Designing a minibinder for a ferric uptake regulator

The target is a Fur family ferric uptake regulator from Rubrobacteraceae, with this sequence: MTPDPPPGSLSRVVEKFFQLGGDLELEAVLGRMRGRGYKVTPQRLAVLEALAAERHQSLEELRGRCPEVGLATLYRTLDLLTGIGAVRRLELGDGPRYELAGDHHHHLICEACGEISEFEECPLDGAGLGRIGGFSPRAHSLEVYGRCAGCR

The starting design is a minibinder of 65 residues: SKERARQIAAEIRARIRRAGDERALRRFEEFQREMEANPDPDNDPEESYIKFGAYLFREIARRNQ

The two are predicted to dock like this:
Amino acid sequence: MTPDPPPGSLSRVVEKFFQLGGDLELEAVLGRMRGRGYKVTPQRLAVLEALAAERHQSLEELRGRCPEVGLATLYRTLDLLTGIGAVRRLELGDGPRYELAGDHHHHLICEACGEISEFEECPLDGAGLGRIGGFSPRAHSLEVYGRCAGCR
Amino acid sequence: SKERARQIAAEIRARIRRAGDERALRRFEEFQREMEANPDPDNDPEESYIKFGAYLFREIARRNQ
Repeated sequence: MTPDPPPGSLSRVVEKFFQLGGDLELEAVLGRMRGRGYKVTPQRLAVLEALAAERHQSLEELRGRCPEVGLATLYRTLDLLTGIGAVRRLELGDGPRYELAGDHHHHLICEACGEISEFEECPLDGAGLGRIGGFSPRAHSLEVYGRCAGCR
Repeated sequence: SKERARQIAAEIRARIRRAGDERALRRFEEFQREMEANPDPDNDPEESYIKFGAYLFREIARRNQ
């Protein structure tokens, strides 16, 4: 048994991305960062690790997971990751939430309490979108707003 | 420019003060101190202040709902 690697180390970020499972790979994110001229710094890796820990995190929750990263660095890193398509920002009733972007994300959002549920079965499967006009879809997001069972 | 970025930050602080939200003001001042102490060639400070300011004003609006 080895000690846990330090926060923001490449080993730790790789482990968190593997545990998350999904279409977004760490090497693809790092490649997009480098392709846009962004350096891969320990602080930016710490932010990626924090994002990989949970979905739908607020700025304050992310600050708590990577306290060694300053507020401006954290927010600017979220902004650059959003700009390269590695992070999705969800606008919820209690504020914005951040998560690593994947190919398929389906959210049910309660407008009264802010509870977020996810579902895996895509209502767009079989709709033929990939065949329209030679379009090659890579990803989509579906956010459905309403009331959960507790707030009906 | 540095001067224009400083003017933008001052205007955002003034608007937060008029809204009376001390939590948002402390957050913006923390953001500004870090930006000035650690210039980052990857980011435009004017754009950064505008974007974070907009984030804080959305927080202020939610607290007033």

The site on the target centres on a helix that carries Leu71, Ala72, Thr73, Tyr75, Arg76 and Asp79, with Gly70 in the loop just before it. Other helical residues (Arg44, Leu59, Glu60 and Arg63), strand residues Arg89 and Pro96, and loops around Tyr38 and Gly95 complete the surface. The binder approaches with its second and third helices and the loop between them.

All structures and binding effects here are predictions from computer models, not measurements. Each variant is compared with the parent sequence, meaning the best design up to that point.

1. The first variant combines Glu34→Thr, Asp40→Tyr and Arg58→Lys in the binder. Glu34, in helix 2, rests against the target's Gly70 and Ala72 and hydrogen-bonds to the backbone of Leu71, Ala72 and Thr73, as well as to the Thr73 side chain. Loop residue Asp40 forms salt bridges with the target's Arg44 and Arg76, while Arg58, in helix 3, lies near the like-charged Arg89. The combination is predicted to be harmful. Thr34 keeps only the Gly70 contact and the bond to Ala72, Tyr40 offers just a backbone hydrogen bond to Arg76, and Lys58 has no stable partner. Removing the two carboxylates probably costs more than easing the repulsion gains, though their effects cannot be separated.

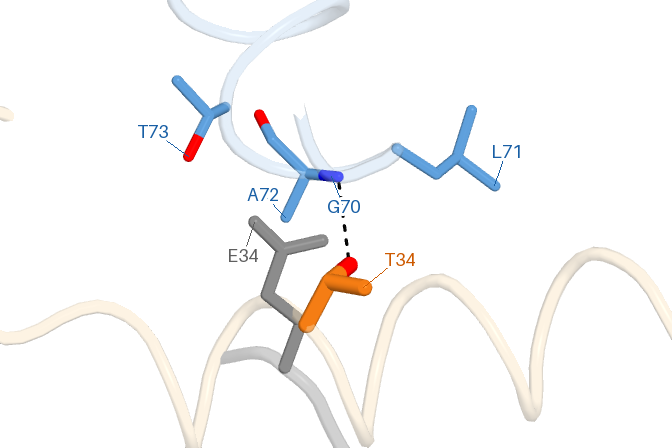
Glu34→Thr beside target residues Gly70 to Thr73, with the old side chain in gray, the new one in orange and the target's residues in blue. Only one of the repeated predictions is pictured each time, with dashes for its possible hydrogen bonds; the text follows the consensus of the predictions, so the two can differ.

2. Phe52→Thr changes a helix 3 residue whose ring lies against the target's Leu71 and Tyr75. The modelled interaction gets much weaker, and the binder can no longer be placed reliably. Threonine is small, partly polar and less favorable in a helix, so it probably cannot cover this hydrophobic patch as the ring does.

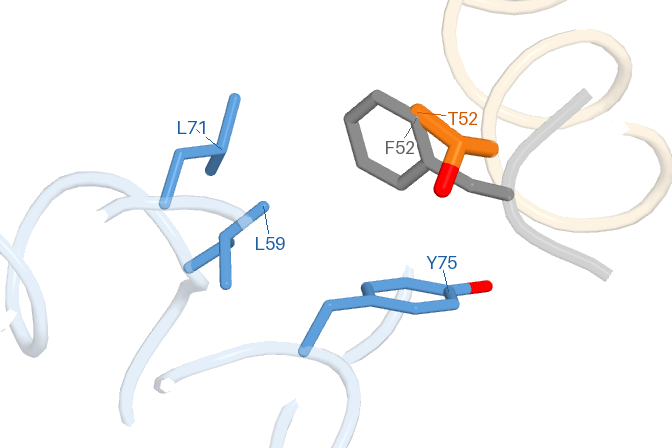
Phe52→Thr with the target's Leu59, Leu71 and Tyr75.

3. Glu34→Tyr puts an aromatic ring in place of the carboxylate that bonds to target residues Leu71 to Thr73. This replacement is predicted to be very harmful, and the position of the binder becomes uncertain. Those target residues begin a helix, where backbone NH groups lack their usual partners and welcome a negatively charged acceptor. Glutamate appears to cap this helix end, a job for which a bulky, neutral phenol is poorly suited.

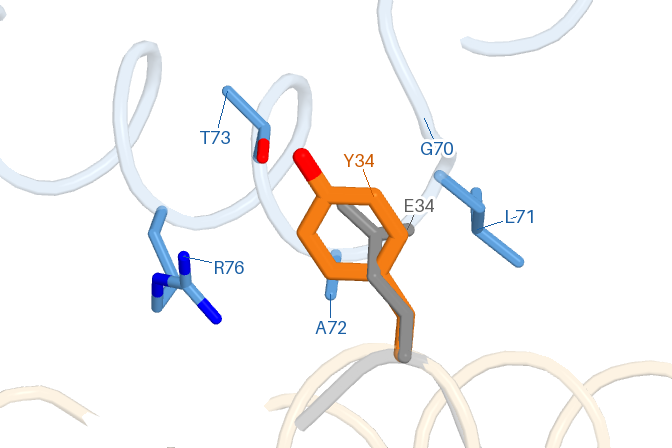
Glu34→Tyr, laid onto the parent's pose, with the target's Gly70 to Thr73 and Arg76.

4. Phe31→Trp enlarges a helix 2 ring that nestles among the target's Leu71, Ala72 and Tyr75. The result is a far weaker modelled interaction, with no dependable binding geometry. Aromatic character alone is evidently not enough, and the likely explanation is that the space fits a phenyl ring but not the larger indole.

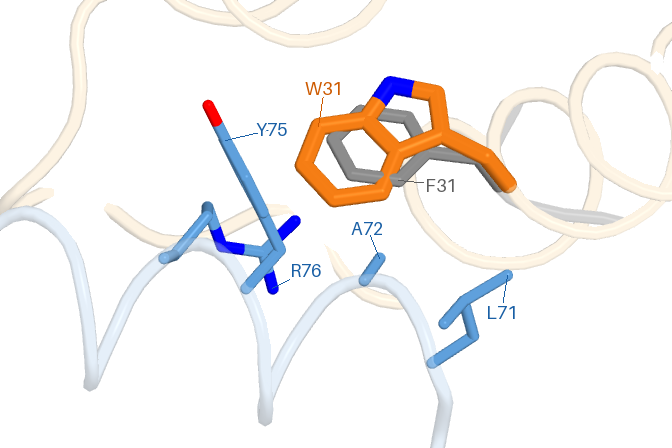
Phe31→Trp with the target's Leu71, Ala72, Tyr75 and Arg76.

5. Glu30→Lys, Glu34→Arg and Phe52→Met are made together. In the parent sequence, Glu30 of helix 2 pairs with the target's Arg63 and touches Leu71, Glu34 bonds to the helix end, and Phe52 covers Leu71 and Tyr75. This set is predicted to be severely harmful, leaving no trustworthy model of the complex. The charge reversals would put positive groups beside Arg63 and the exposed backbone NH groups, and methionine lacks a flat ring. Any of these could contribute.

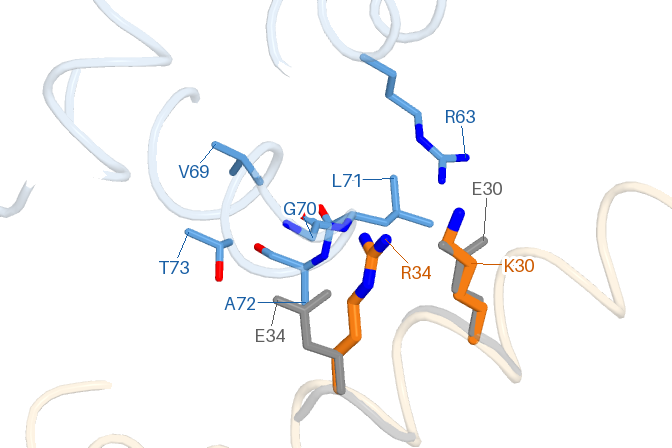
Glu34→Arg and Glu30→Lys, laid onto the parent's pose, with the target's Arg63 and Val69 to Thr73.

6. Glu30→Leu removes the charge from the binder residue that meets both Arg63 and Leu71 of the target. The modelled interaction gets weaker. Leu30 still touches Leu71, but the salt bridge is gone, and the binder's Arg27 no longer sits near Arg63. Since easing that repulsion does not rescue the variant, the ion pair seems to be worth more than extra hydrophobicity at position 30.

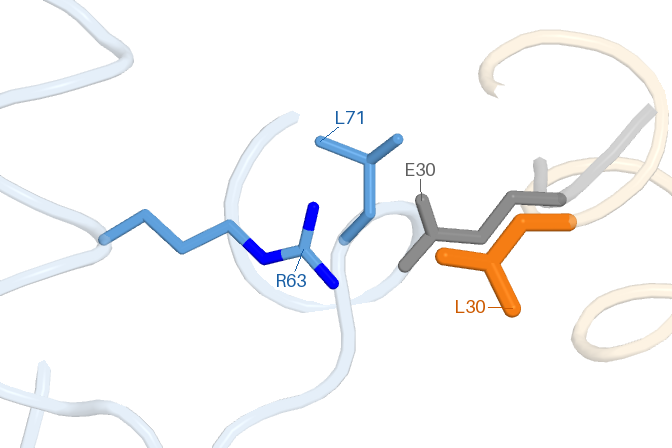
Glu30→Leu with the target's Arg63 and Leu71.

7. This variant carries Arg27→Lys, Glu34→Leu and Tyr55→Arg. Arg27, in helix 2, forms a salt bridge with the target's Glu60 but also lies close to Arg63. Glu34 holds the helix end, and Tyr55, in helix 3, lies against the target's Leu59, Tyr75 and Pro96. Together the replacements are predicted to be highly harmful, and the binder finds no convincing placement. Leucine cannot accept hydrogen bonds, and arginine brings charge to a largely nonpolar patch; both are plausible causes.

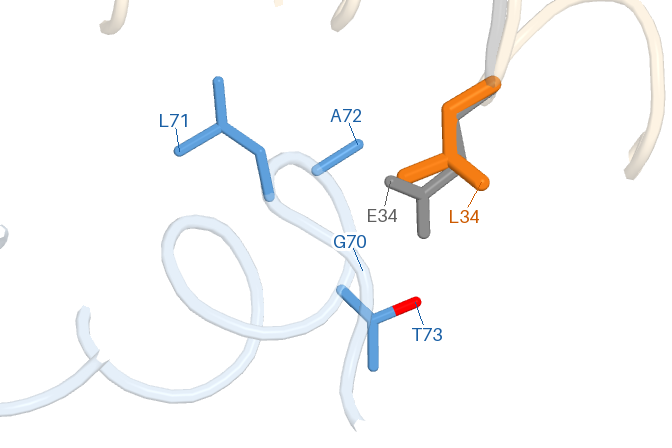
Glu34→Leu, laid onto the parent's pose, with the target's Gly70 to Thr73.

8. Arg27→Ser, Glu34→Lys and Glu59→Ala alter the binder's partner for Glu60, its helix-capping residue, and a helix 3 residue that only grazes the target's Pro96. The modelled interaction gets far weaker, and the arrangement of the two proteins is unresolved. Lys34 is a natural suspect, since it presents a positive hydrogen-bond donor to a site that seems to need an acceptor, but this variant does not isolate it.

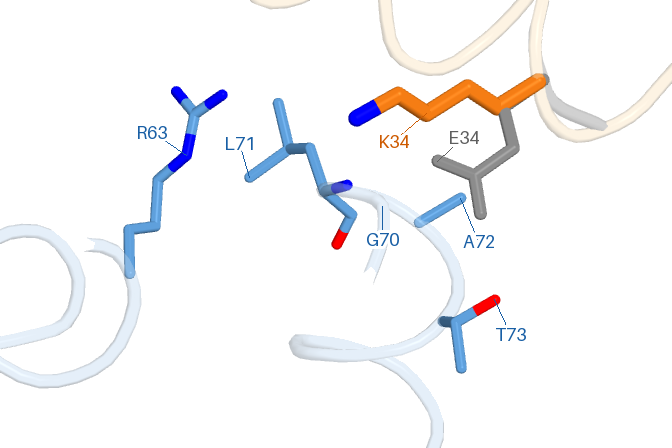
Glu34→Lys, laid onto the parent's pose, with the target's Arg63 and Gly70 to Thr73.

9. Arg27→Met replaces the binder arginine that lies by the target's oppositely charged Glu60 and like-charged Arg63. The modelled interaction gets stronger. Met27 gives up the salt bridge, escapes the repulsion and settles against the target's Leu71. Elsewhere, the binder's Glu47 is no longer near the like-charged Asp79, and its Lys51 loses a backbone hydrogen bond to Tyr75. A salt bridge with a repulsion attached is apparently worth less here than added nonpolar contact. This variant becomes the parent sequence.

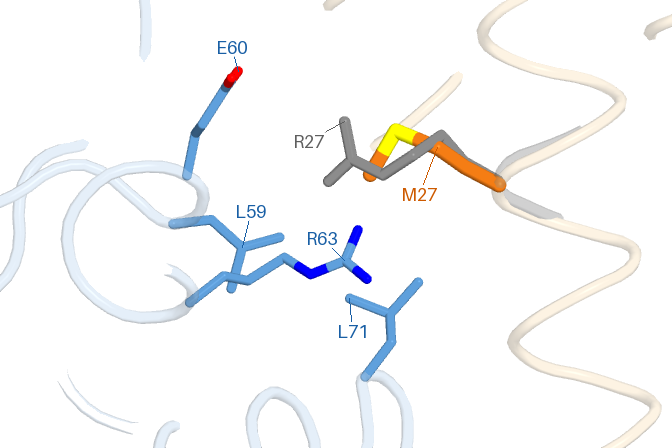
Arg27→Met with the target's Leu59, Glu60, Arg63 and Leu71.

10. Glu34→Asp shortens by one carbon the side chain that bonds to the target's Leu71, Ala72 and Thr73. The replacement is predicted to be harmless, with no clear benefit. Asp34 reproduces the contacts of glutamate, and the binder's Asn38 gains a backbone hydrogen bond to Arg76. This suggests that the carboxylate matters more than its exact reach. The parent sequence stays as it is.

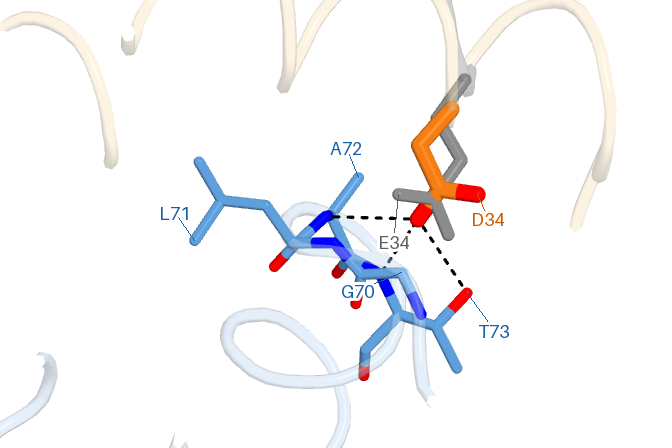
Glu34→Asp with the target's Gly70 to Thr73.

11. Met35→Tyr, Asp42→Ala and Lys51→Leu come as a set. Met35, in helix 2, touches the target's Ala72 and Arg76; loop residue Asp42 touches Tyr38 and pairs with Arg44; and Lys51, in helix 3, pairs with Asp79. A much weaker modelled interaction follows. Tyr35 retains only the Arg76 contact, Ala42 has no lasting partner, and Leu51 just brushes Tyr75 and Asp79. The binder's Asp40 also loses its hold on Arg76. The loss of ion pairs probably explains much of the decline, although no one replacement can be blamed.

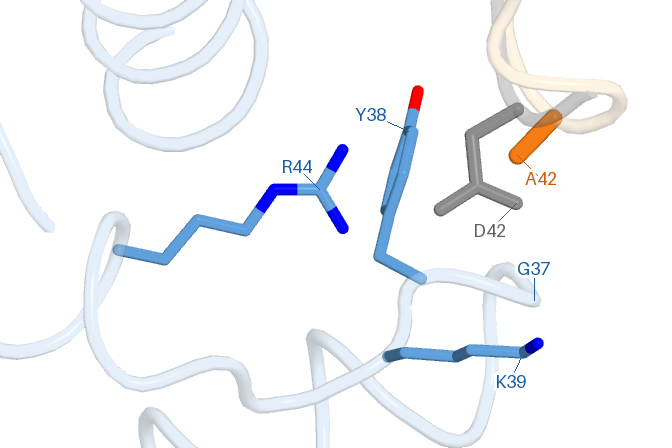
Asp42→Ala with the target's Gly37, Tyr38, Lys39 and Arg44.

12. The replacements here are Arg23→Tyr, Glu34→Tyr and Tyr55→Trp. In the current parent, Arg23 of helix 2 pairs with the target's Glu60, Glu34 caps the helix, and Tyr55 meets Leu59, Tyr75 and Pro96. The variant is predicted to be very harmful, and its placement on the target is unreliable. Tyr34 alone had a similar effect in variant 3 and may be sufficient cause, so little can be learned about the other two.

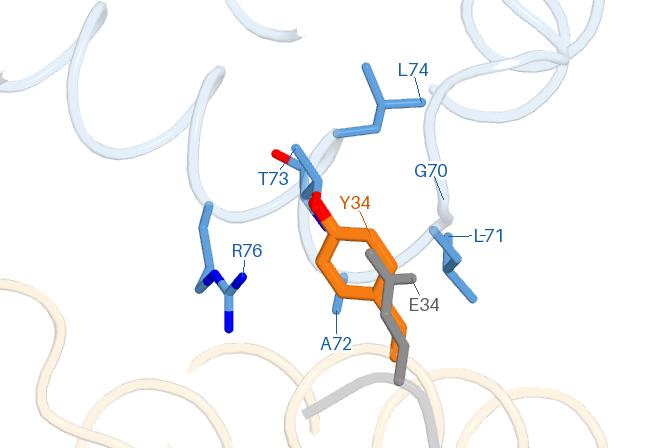
Glu34→Tyr, laid onto the parent's pose, with the target's Gly70 to Leu74 and Arg76.

13. Asn43→Thr exchanges one small polar residue for another in the binder's loop, where it leans on the target's Arg76. The modelled interaction is essentially unchanged. Thr43 makes the same contact, although the binder's Asp40 loses its salt bridge with Arg76. Either side chain seems to fit, and the contacts do not show why the lost ion pair costs so little. The replacement is not carried forward.

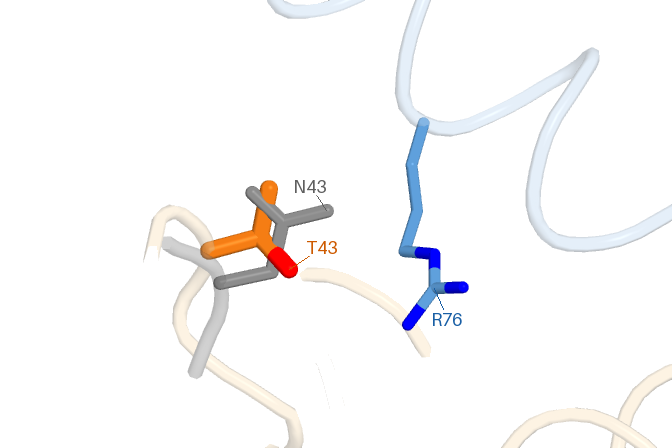
Asn43→Thr with the target's Arg76.

14. Phe52→Gln, Tyr55→Leu and Arg62→Ile all fall in the binder's helix 3. The two rings cover the target's Leu59, Leu71, Tyr75 and Pro96 between them, while Arg62 lies along the loop at Asp94 and Gly95. The modelled interaction weakens greatly, and no reliable complex emerges. Losing both rings probably strips away much of the hydrophobic contact, in keeping with variant 2, but the part played by Ile62 is unknown.

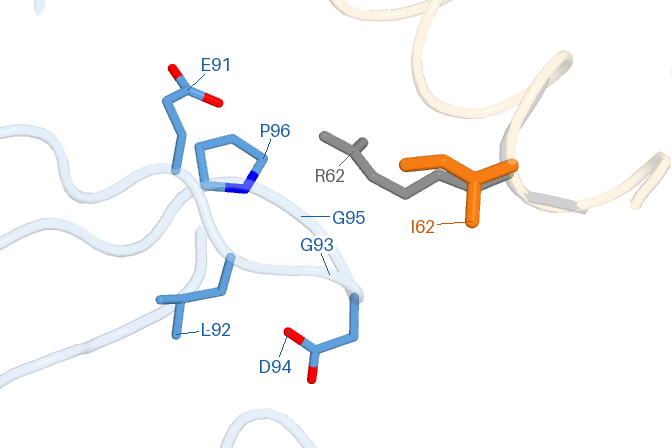
Arg62→Ile, laid onto the parent's pose, with the target's Glu91 to Pro96.

15. Glu59→Ala trims a binder side chain that only skims the target's Gly95 and Pro96. The change is predicted to be harmless but no improvement, and the parent sequence is kept. Ala59 makes no consistent contact, which suggests that glutamate contributes little at this edge. It also makes Ala59 an unlikely cause of the decline in variant 8.

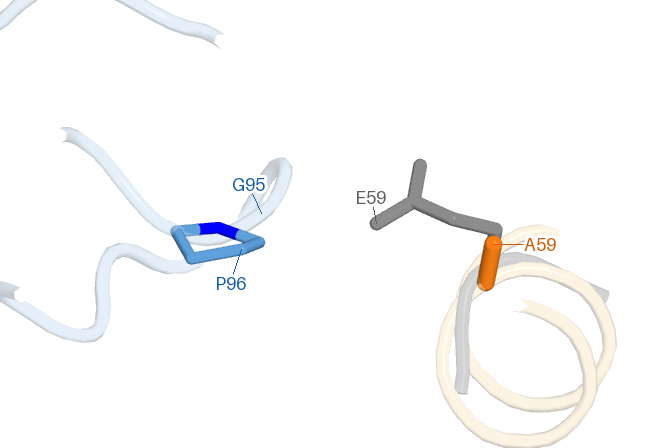
Glu59→Ala with the target's Gly95 and Pro96.

16. Glu59→Asp keeps the charge but shortens the same side chain next to the target's Gly95 and Pro96. The modelled interaction stays about level, so the parent sequence again remains. Like alanine, Asp59 has no steady partner. Neither length nor charge appears to matter much among the residues tried here.

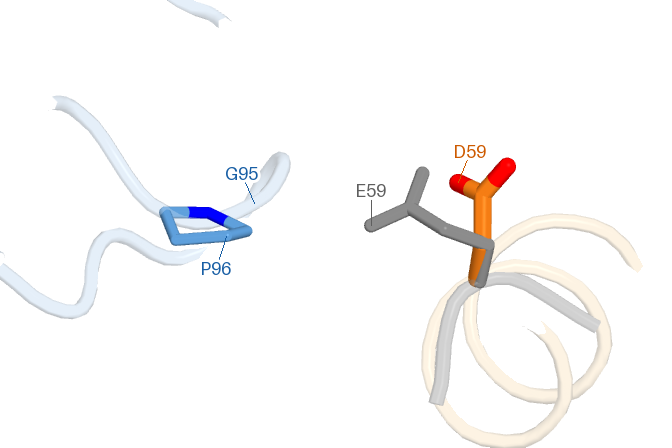
Glu59→Asp with the target's Gly95 and Pro96.

17. Glu34→Asp, Asn43→Thr and Glu59→Ala are combined, changing the binder's helix cap, a loop contact with the target's Arg76, and the residue that skims Gly95 and Pro96. The combination is predicted to be helpful. Asp34 preserves the capping bonds, Thr43 stays against Arg76, and Ala59 has no regular contact. The binder's Asn38 gains the backbone hydrogen bond to Arg76 seen in variant 10, and Asp40 keeps the salt bridge it lost in variant 13. Each replacement was neutral alone, so small effects may be adding up, though the contacts do not fully explain the gain. All three are kept.

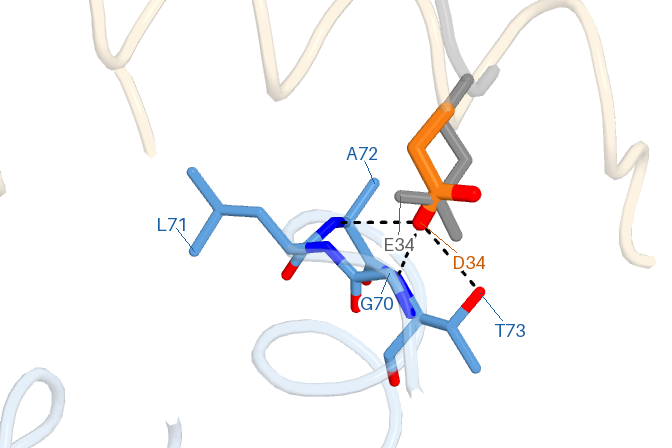
Glu34→Asp with the target's Gly70 to Thr73.

The best design is variant 17, which differs from the start by Arg27→Met, Glu34→Asp, Asn43→Thr and Glu59→Ala. Its predicted interaction is far stronger than that of the starting design, and its interface is modelled with confidence.

Its sequence is: SKERARQIAAEIRARIRRAGDERALRMFEEFQRDMEANPDPDTDPEESYIKFGAYLFRAIARRNQ

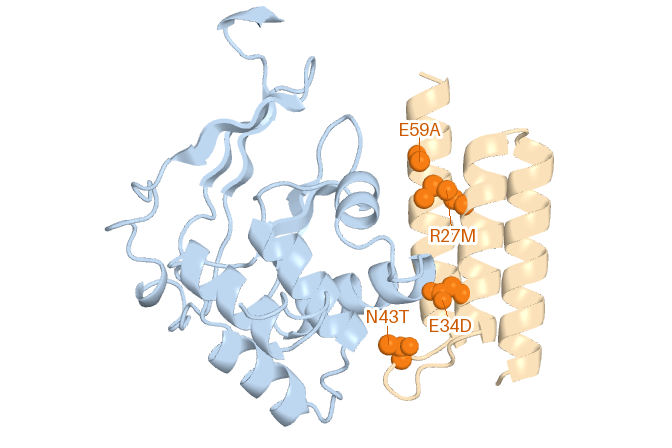
The whole final complex, with the target in pale blue, the binder in pale orange and the side chains that differ from the start as orange spheres.

For this target, the predictions favor a small acidic side chain, aspartate or glutamate, at binder position 34 to cap the helix beginning at Leu71. Every variant with another residue there fares worse, although only tyrosine is tested alone. They also favor a closely fitted hydrophobic centre over the target's Leu71 and Tyr75, built from the binder's Phe31 and Phe52 and extended by Met27. Tryptophan at 31 and threonine at 52 are to be avoided. Tyr55 and Met35 adjoin this centre and seem worth keeping, but are changed only alongside other residues.

Around the centre, the models favor complementary charges: the binder's Glu30 facing Arg63, Asp40 and Asp42 facing the Arg44 and Arg76 region, and Lys51 facing Asp79. Only Glu30 is tested by itself, so the case for the others is less direct. Position 43 accepts asparagine or threonine, and position 59 tolerates alanine or either acid. The predictions argue against trading these ion pairs for uncharged side chains, and favor methionine over arginine at 27, where a positive charge sits close to the target's Arg63.